# Side-chain replacements in a minibinder against a HigA antidote protein

The binder covered a surface built from helices and loops on a HigA family addiction module antidote protein from Rubrobacter. Nonpolar and aromatic side chains lay there among several charged ones.

Target sequence: MSAEERVYPPVHPGEVLRQEWLEPLEMNPNRLAKALGVDRQNVYEIVHGRRAVSADMALRLGRWSGMRPGFWLGLQADYDLQMAEWERGDEIAEQVEPLVTAG

The starting design was a helical minibinder of 71 residues: SEILRELARGRARRAEERIEHLRLDDEVEEELERHRRAVAENPGRVEIAAQLSVFVTEVEKLNAEERARAQ

Every structure here, and every gain, loss or tie in binding, came from computation rather than measurement.

At the start, binder helix 1 lay against target E20, W21 and P24. Helix 3 ran from target M67 and R68, across F71, L75 and V16, to the loop containing Y8 and V11. Each mutant carried one replacement in the binder and was compared with the parent, the best design up to that point.

## E58Q

Against the target, E58Q made for a better binder in the prediction. In helix 3, the glutamate had rested on target V11, whereas the glutamine lay against target Y8. A neutral amide may suit this uncharged patch better than a carboxylate. Binder L7 also gained contact with target W21, and binder E27 formed a salt bridge with target R6, so the benefit need not have been local. This mutant became the parent.

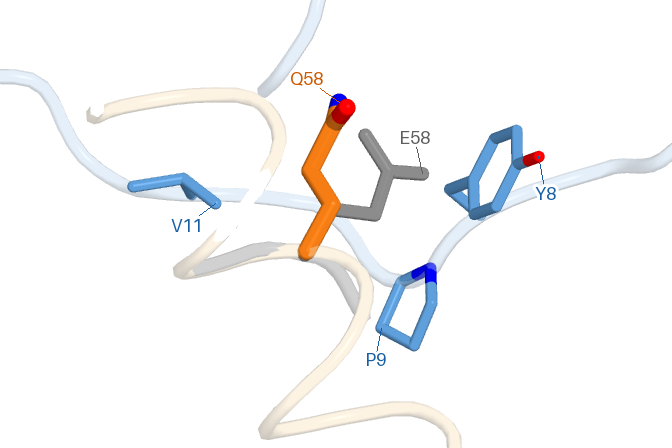
E58Q near target Y8, P9 and V11, with the old binder overlaid on the new pose, the old side chain in gray, the new one in orange and target residues in blue. The close-ups each come from a single predicted structure, whose polar contacts are dashed; the text follows the consensus of the predictions, so the two can differ.

## S53A

In the presence of S53A, predicted binding appeared greatly enhanced. The helix 3 serine had hydrogen-bonded to target E20, and alanine gave up that bond while still touching the residue. Nearby, binder A50 gained contact with target M67, and binder V54 with target F71. Alanine favors helices and needs no polar partner, which probably let this stretch settle more snugly. S53A joined E58Q in the parent.

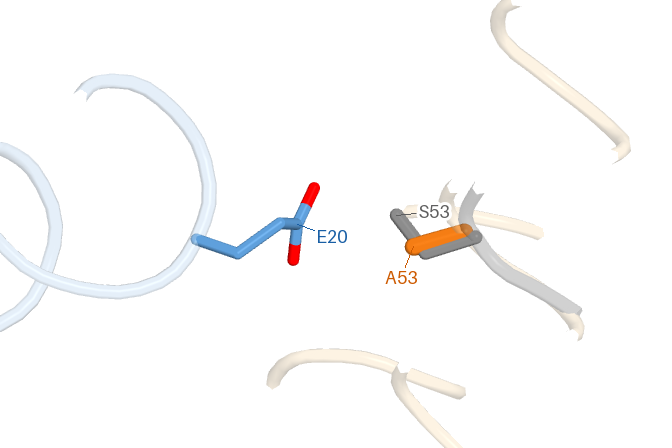
S53A beside target E20.

## A53I

Binding after A53I was predicted to be much weaker. Isoleucine still touched target E20, but binder A50 lost target M67, and binder V54 traded target V16 and F71 for V11. Binder L4 picked up target S65. The bulky, branched side chain seems to have shifted helix 3, suggesting that this site had room only for something small. Alanine stayed.

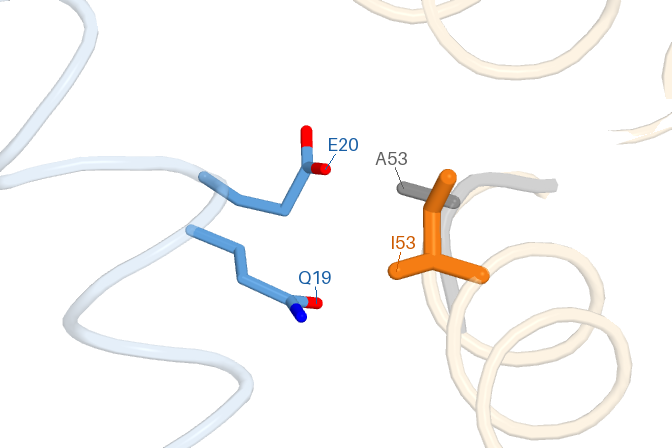
A53I with target Q19 and E20.

## D25Y

D25Y made for a far worse binder in the model. The aspartate, in the loop after helix 1, had formed a salt bridge with target R6. The mutant could not be placed reliably on the target, so its contacts were unknown. Losing the charge pair or crowding the loop with an aromatic ring could each have been responsible. The replacement was dropped.

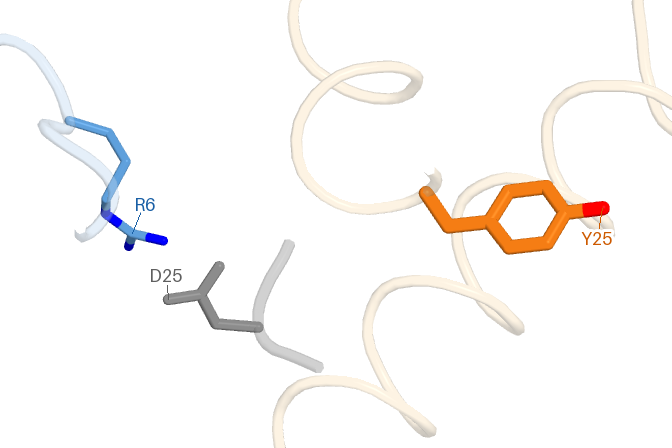
D25Y near target R6, with the mutant superimposed on the parent's pose.

## K61F

With K61F present, computed binding appeared sharply diminished. The helix 3 lysine had laid its hydrocarbon stem against target P9 and V11 and paired its charge with target E15. Phenylalanine touched the same residues but could not form the salt bridge, probably leaving the carboxylate poorly compensated. Binder Q58 gained target V11, while binder A50 lost target M67. Lysine was retained.

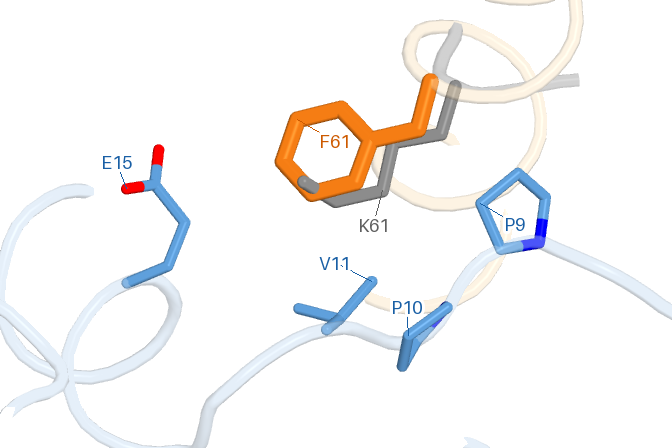
K61F among target P9, P10, V11 and E15.

## R11L

Binding after R11L was expected to be much weaker. From helix 1, arginine had lain against target E20 and W21, making both a salt bridge and a backbone hydrogen bond to E20. Leucine kept only nonpolar contact with E20, and may have been too short to reach the tryptophan. Binder E31 also lost its hydrogen bond to target Y8, and binder A50 and V54 lost target M67 and F71, respectively. The parent was kept.

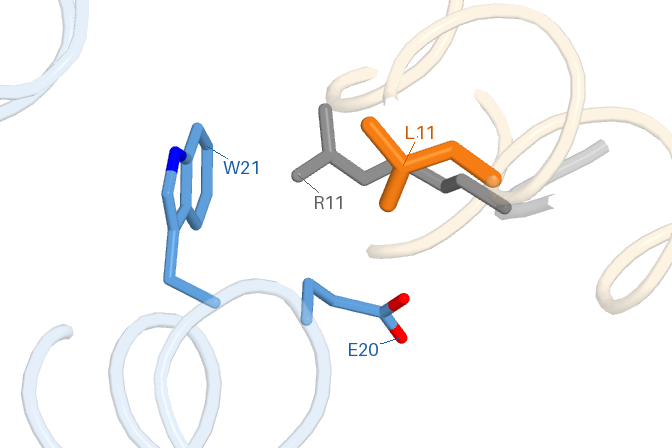
R11L beside target E20 and W21.

## E27I

Against the target, E27I gave a far worse predicted binder. The helix 2 glutamate had lain along target R6 and formed a salt bridge with it. No dependable pose emerged for the mutant, so contacts could not explain the result. A nonpolar, beta-branched residue may have been ill suited to this polar spot near the beginning of a helix. It was not adopted.

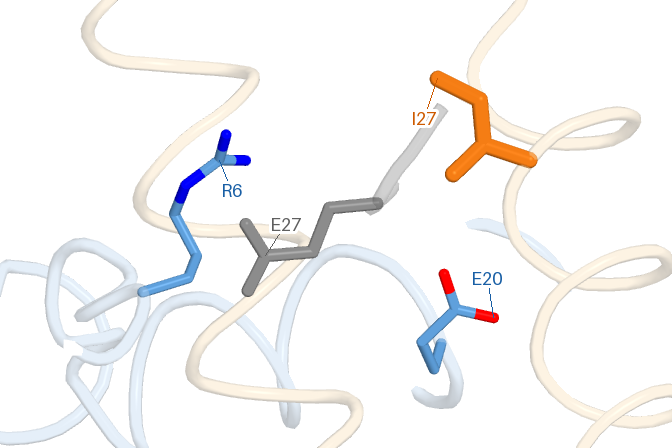
E27I with target R6 and E20, the mutant overlaid on the parent's pose.

## L7I

In the presence of L7I, modelled binding appeared greatly diminished. Leucine in helix 1 had nestled against target W21 and P24, but isoleucine made no lasting contact with the target. Binder A50 and V54 again lost target M67 and F71. Because these isomers differ only in branching, shape probably mattered more than hydrophobicity. Leucine stayed.

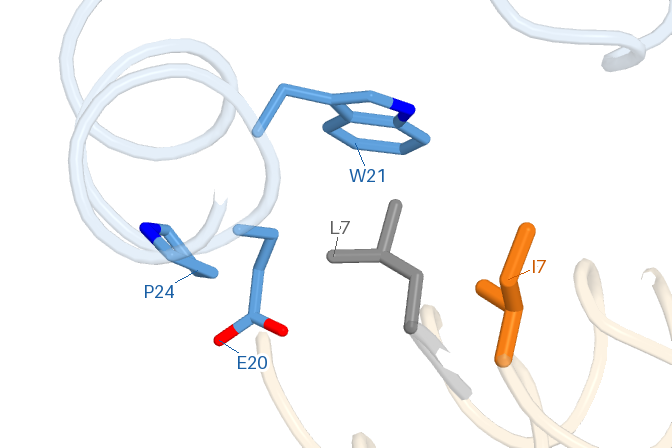
L7I near target E20, W21 and P24.

## E27D

Predicted binding after E27D was about the same. The shorter aspartate kept the salt bridge with target R6 but no longer packed against it, and neighboring binder V28 took up that contact. The site evidently tolerated either acid, and the parent remained unchanged.

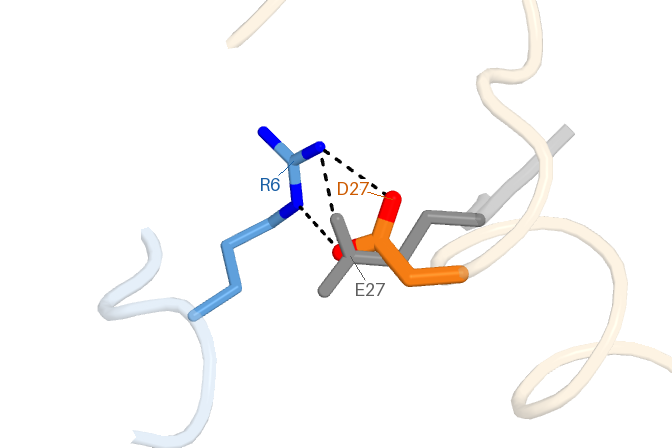
E27D beside target R6.

## R11M

R11M made for a better binder by prediction. Methionine gave up the arginine's salt bridge and hydrogen bond to target E20, yet stayed against both E20 and W21. Since leucine had lost W21 and fared badly, a long, flexible chain reaching the tryptophan seemed more important than charge. Elsewhere, binder V46 gained target G66 and binder E47 packed against target R68, while binder T57 lost a hydrogen bond to target Q19. The new parent carried E58Q, S53A and R11M.

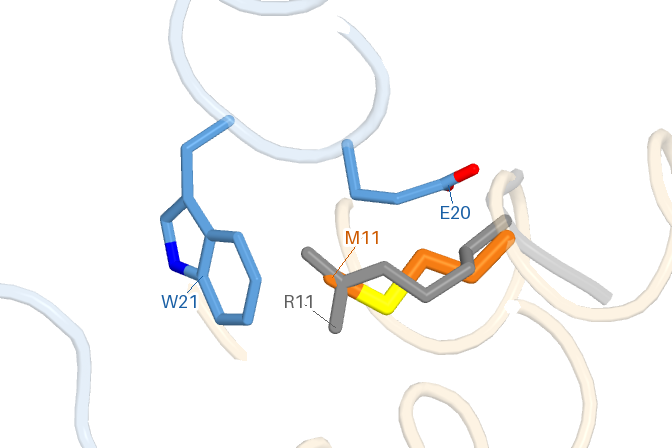
R11M with target E20 and W21.

## K61W

In the presence of K61W, binding appeared diminished in the model. Tryptophan held on to target P9 but lost the lysine's contact with target V11 and its salt bridge to E15. Both aromatic replacements thus removed the charge pair and did worse, which suggested that extra nonpolar area could not substitute for it. Lysine remained.

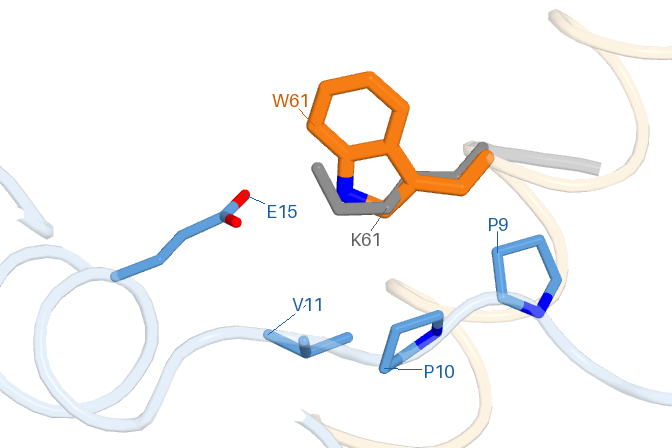
K61W among target P9, P10, V11 and E15.

## V46I

Binding after V46I was computed to be essentially the same. In helix 3, isoleucine preserved the valine's contacts with target G66 and M67 and also reached W21. There was apparently room for another methylene group but little reward for it, so valine stayed.

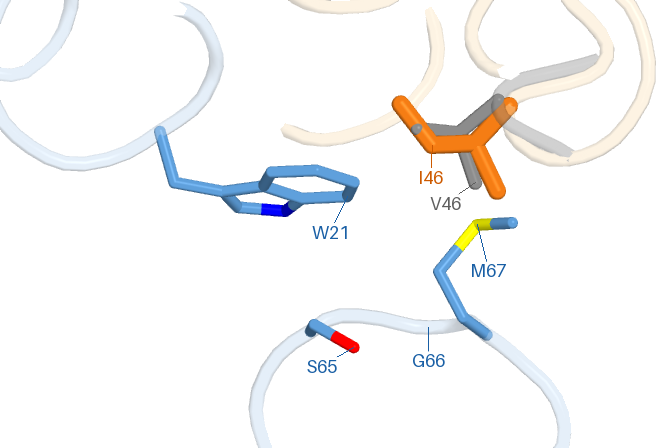
V46I near target W21, S65, G66 and M67.

## T57S

Against the target, T57S left the binder about unchanged in the prediction. Both threonine and serine touched target V11 from helix 3, so the threonine's methyl group probably contributed little. The parent was kept.

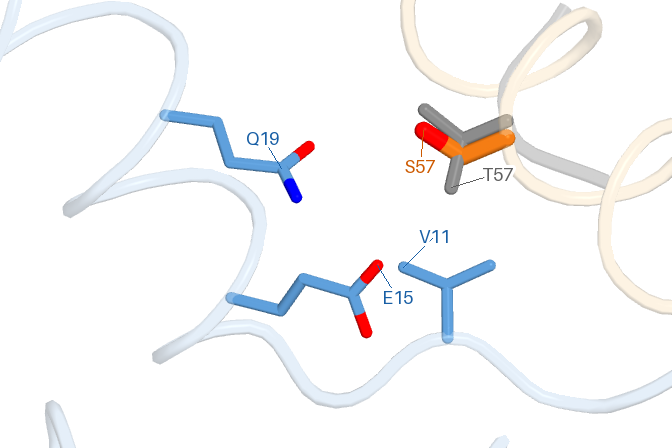
T57S with target V11, E15 and Q19.

## E27R

With E27R present, predicted binding appeared largely unaffected. The glutamate had packed against target R6, paired with its charge and hydrogen-bonded to its backbone, whereas arginine formed no persistent target contact. The salt bridge therefore looked dispensable, at least in this parent. Taken with the aspartate and isoleucine mutants, this suggested a need for a polar, helix-compatible residue rather than a particular charge. Glutamate was retained.

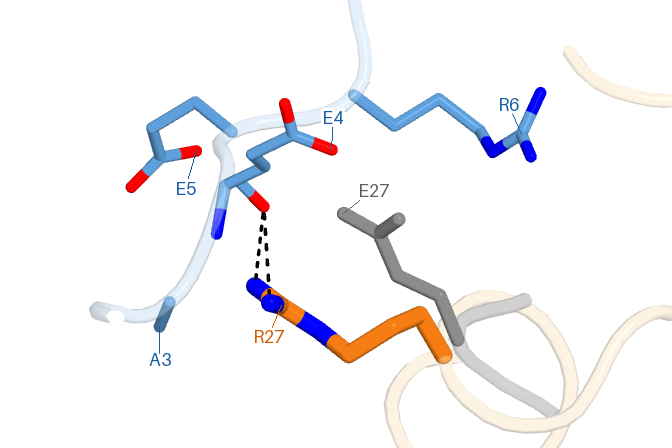
E27R near target A3, E4, E5 and R6.

## R18K

Binding after R18K was predicted to be much the same. The helix 1 arginine had formed a salt bridge with target E20, while lysine only grazed target Q19 and E20. Binder L7 lost target W21, and binder R14 lost target P24. The contacts did not explain why these losses cost so little. Arginine stayed.

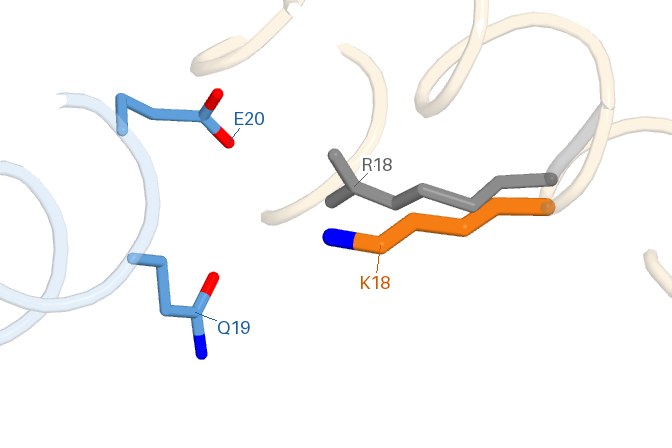
R18K beside target Q19 and E20.

## L4A

L4A made for a worse binder in the model. Leucine, early in helix 1, had only brushed target S65 and G66, and alanine had no stable target contact. Binder L7 also lost target P24, and binder V46 lost target G66. The leucine may have braced neighboring side chains, which would explain why so light a contact mattered. It was kept.

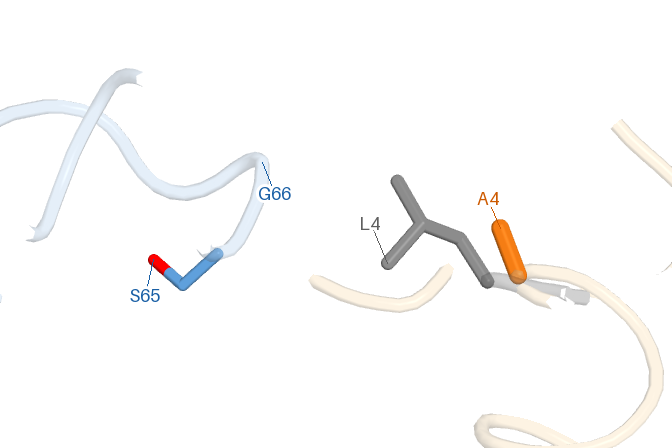
L4A near target S65 and G66.

## E31D

In the presence of E31D, computed binding appeared essentially unaffected. In helix 2, aspartate preserved the glutamate's hydrogen bond to target Y8 and also packed against that residue. Either carboxylate seemed an adequate partner for the tyrosine, and the parent stood.

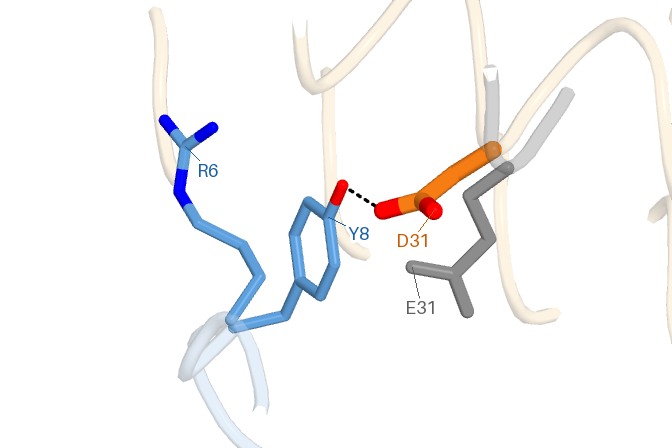
E31D with target R6 and Y8.

## E20K

Expected binding after E20K was about the same. Binder E20, in helix 1, made no sustained contact with the target, and neither did the lysine. The charge reversal was probably too far from the interface to matter and was not carried forward.

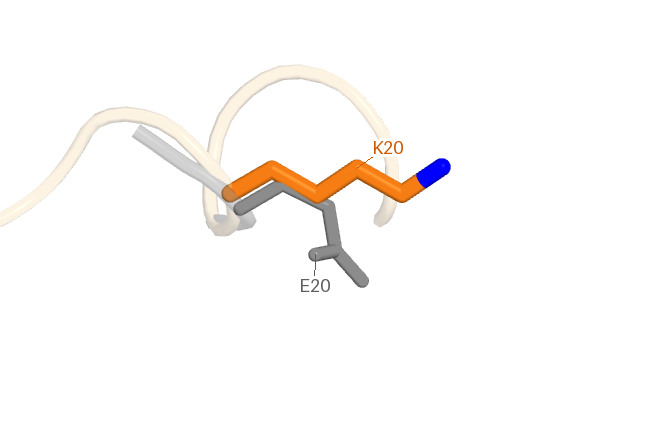
E20K in the binder, with no target residue close enough to be drawn.

## I3L

Against the target, I3L gave a practically unchanged binder in the prediction. Both isomers only skimmed target L25 from the beginning of helix 1, so branching probably mattered little at this edge. Binder E47 lost its packing against target R68 without evident cost. Isoleucine stayed.

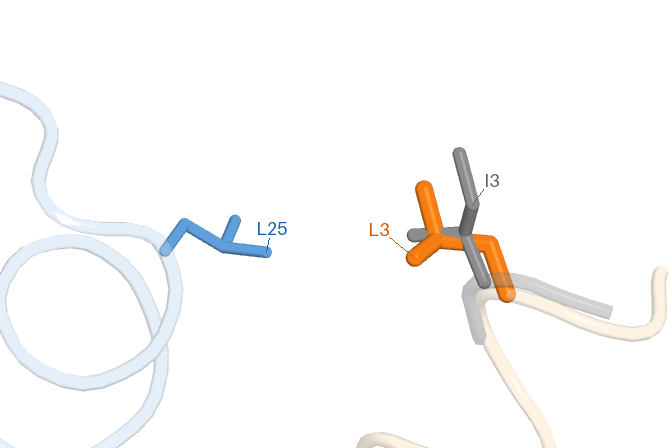
I3L beside target L25.

## The best design and what the predictions favored

The best design combined E58Q, S53A and R11M. Its interface was modelled with confidence, and it was predicted to bind far better than the starting design.

Final sequence: SEILRELARGMARRAEERIEHLRLDDEVEEELERHRRAVAENPGRVEIAAQLAVFVTQVEKLNAEERARAQ

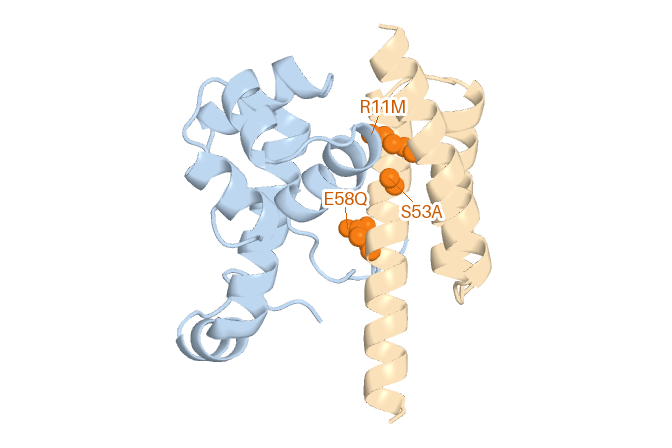
The whole final complex, with the target in pale blue, the binder in pale orange and the side chains that differ from the start as orange spheres.

The predictions favored well-fitted nonpolar contacts at the center of the interface. On helix 1, binder position 7 suited leucine against target W21, P24 and L25, position 11 suited a long, flexible methionine reaching W21, and position 4 did better with leucine than alanine. On helix 3, a small alanine at position 53 accompanied the packing of binder A50 and V54 on target M67, F71, V16 and L75. Several of the poorest mutants lost part of that packing.

Among the polar residues, the predictions favored lysine at binder position 61 opposite target E15, neutral glutamine at 58 beside target Y8, and aspartate over tyrosine at 25 near target R6. Position 27 accepted either charge, and conservative replacements at 3, 18, 31, 46 and 57 made little difference. The choices to avoid were isoleucine at binder positions 7, 27 and 53, leucine at 11, alanine at 4, and aromatic rings at 25 and 61.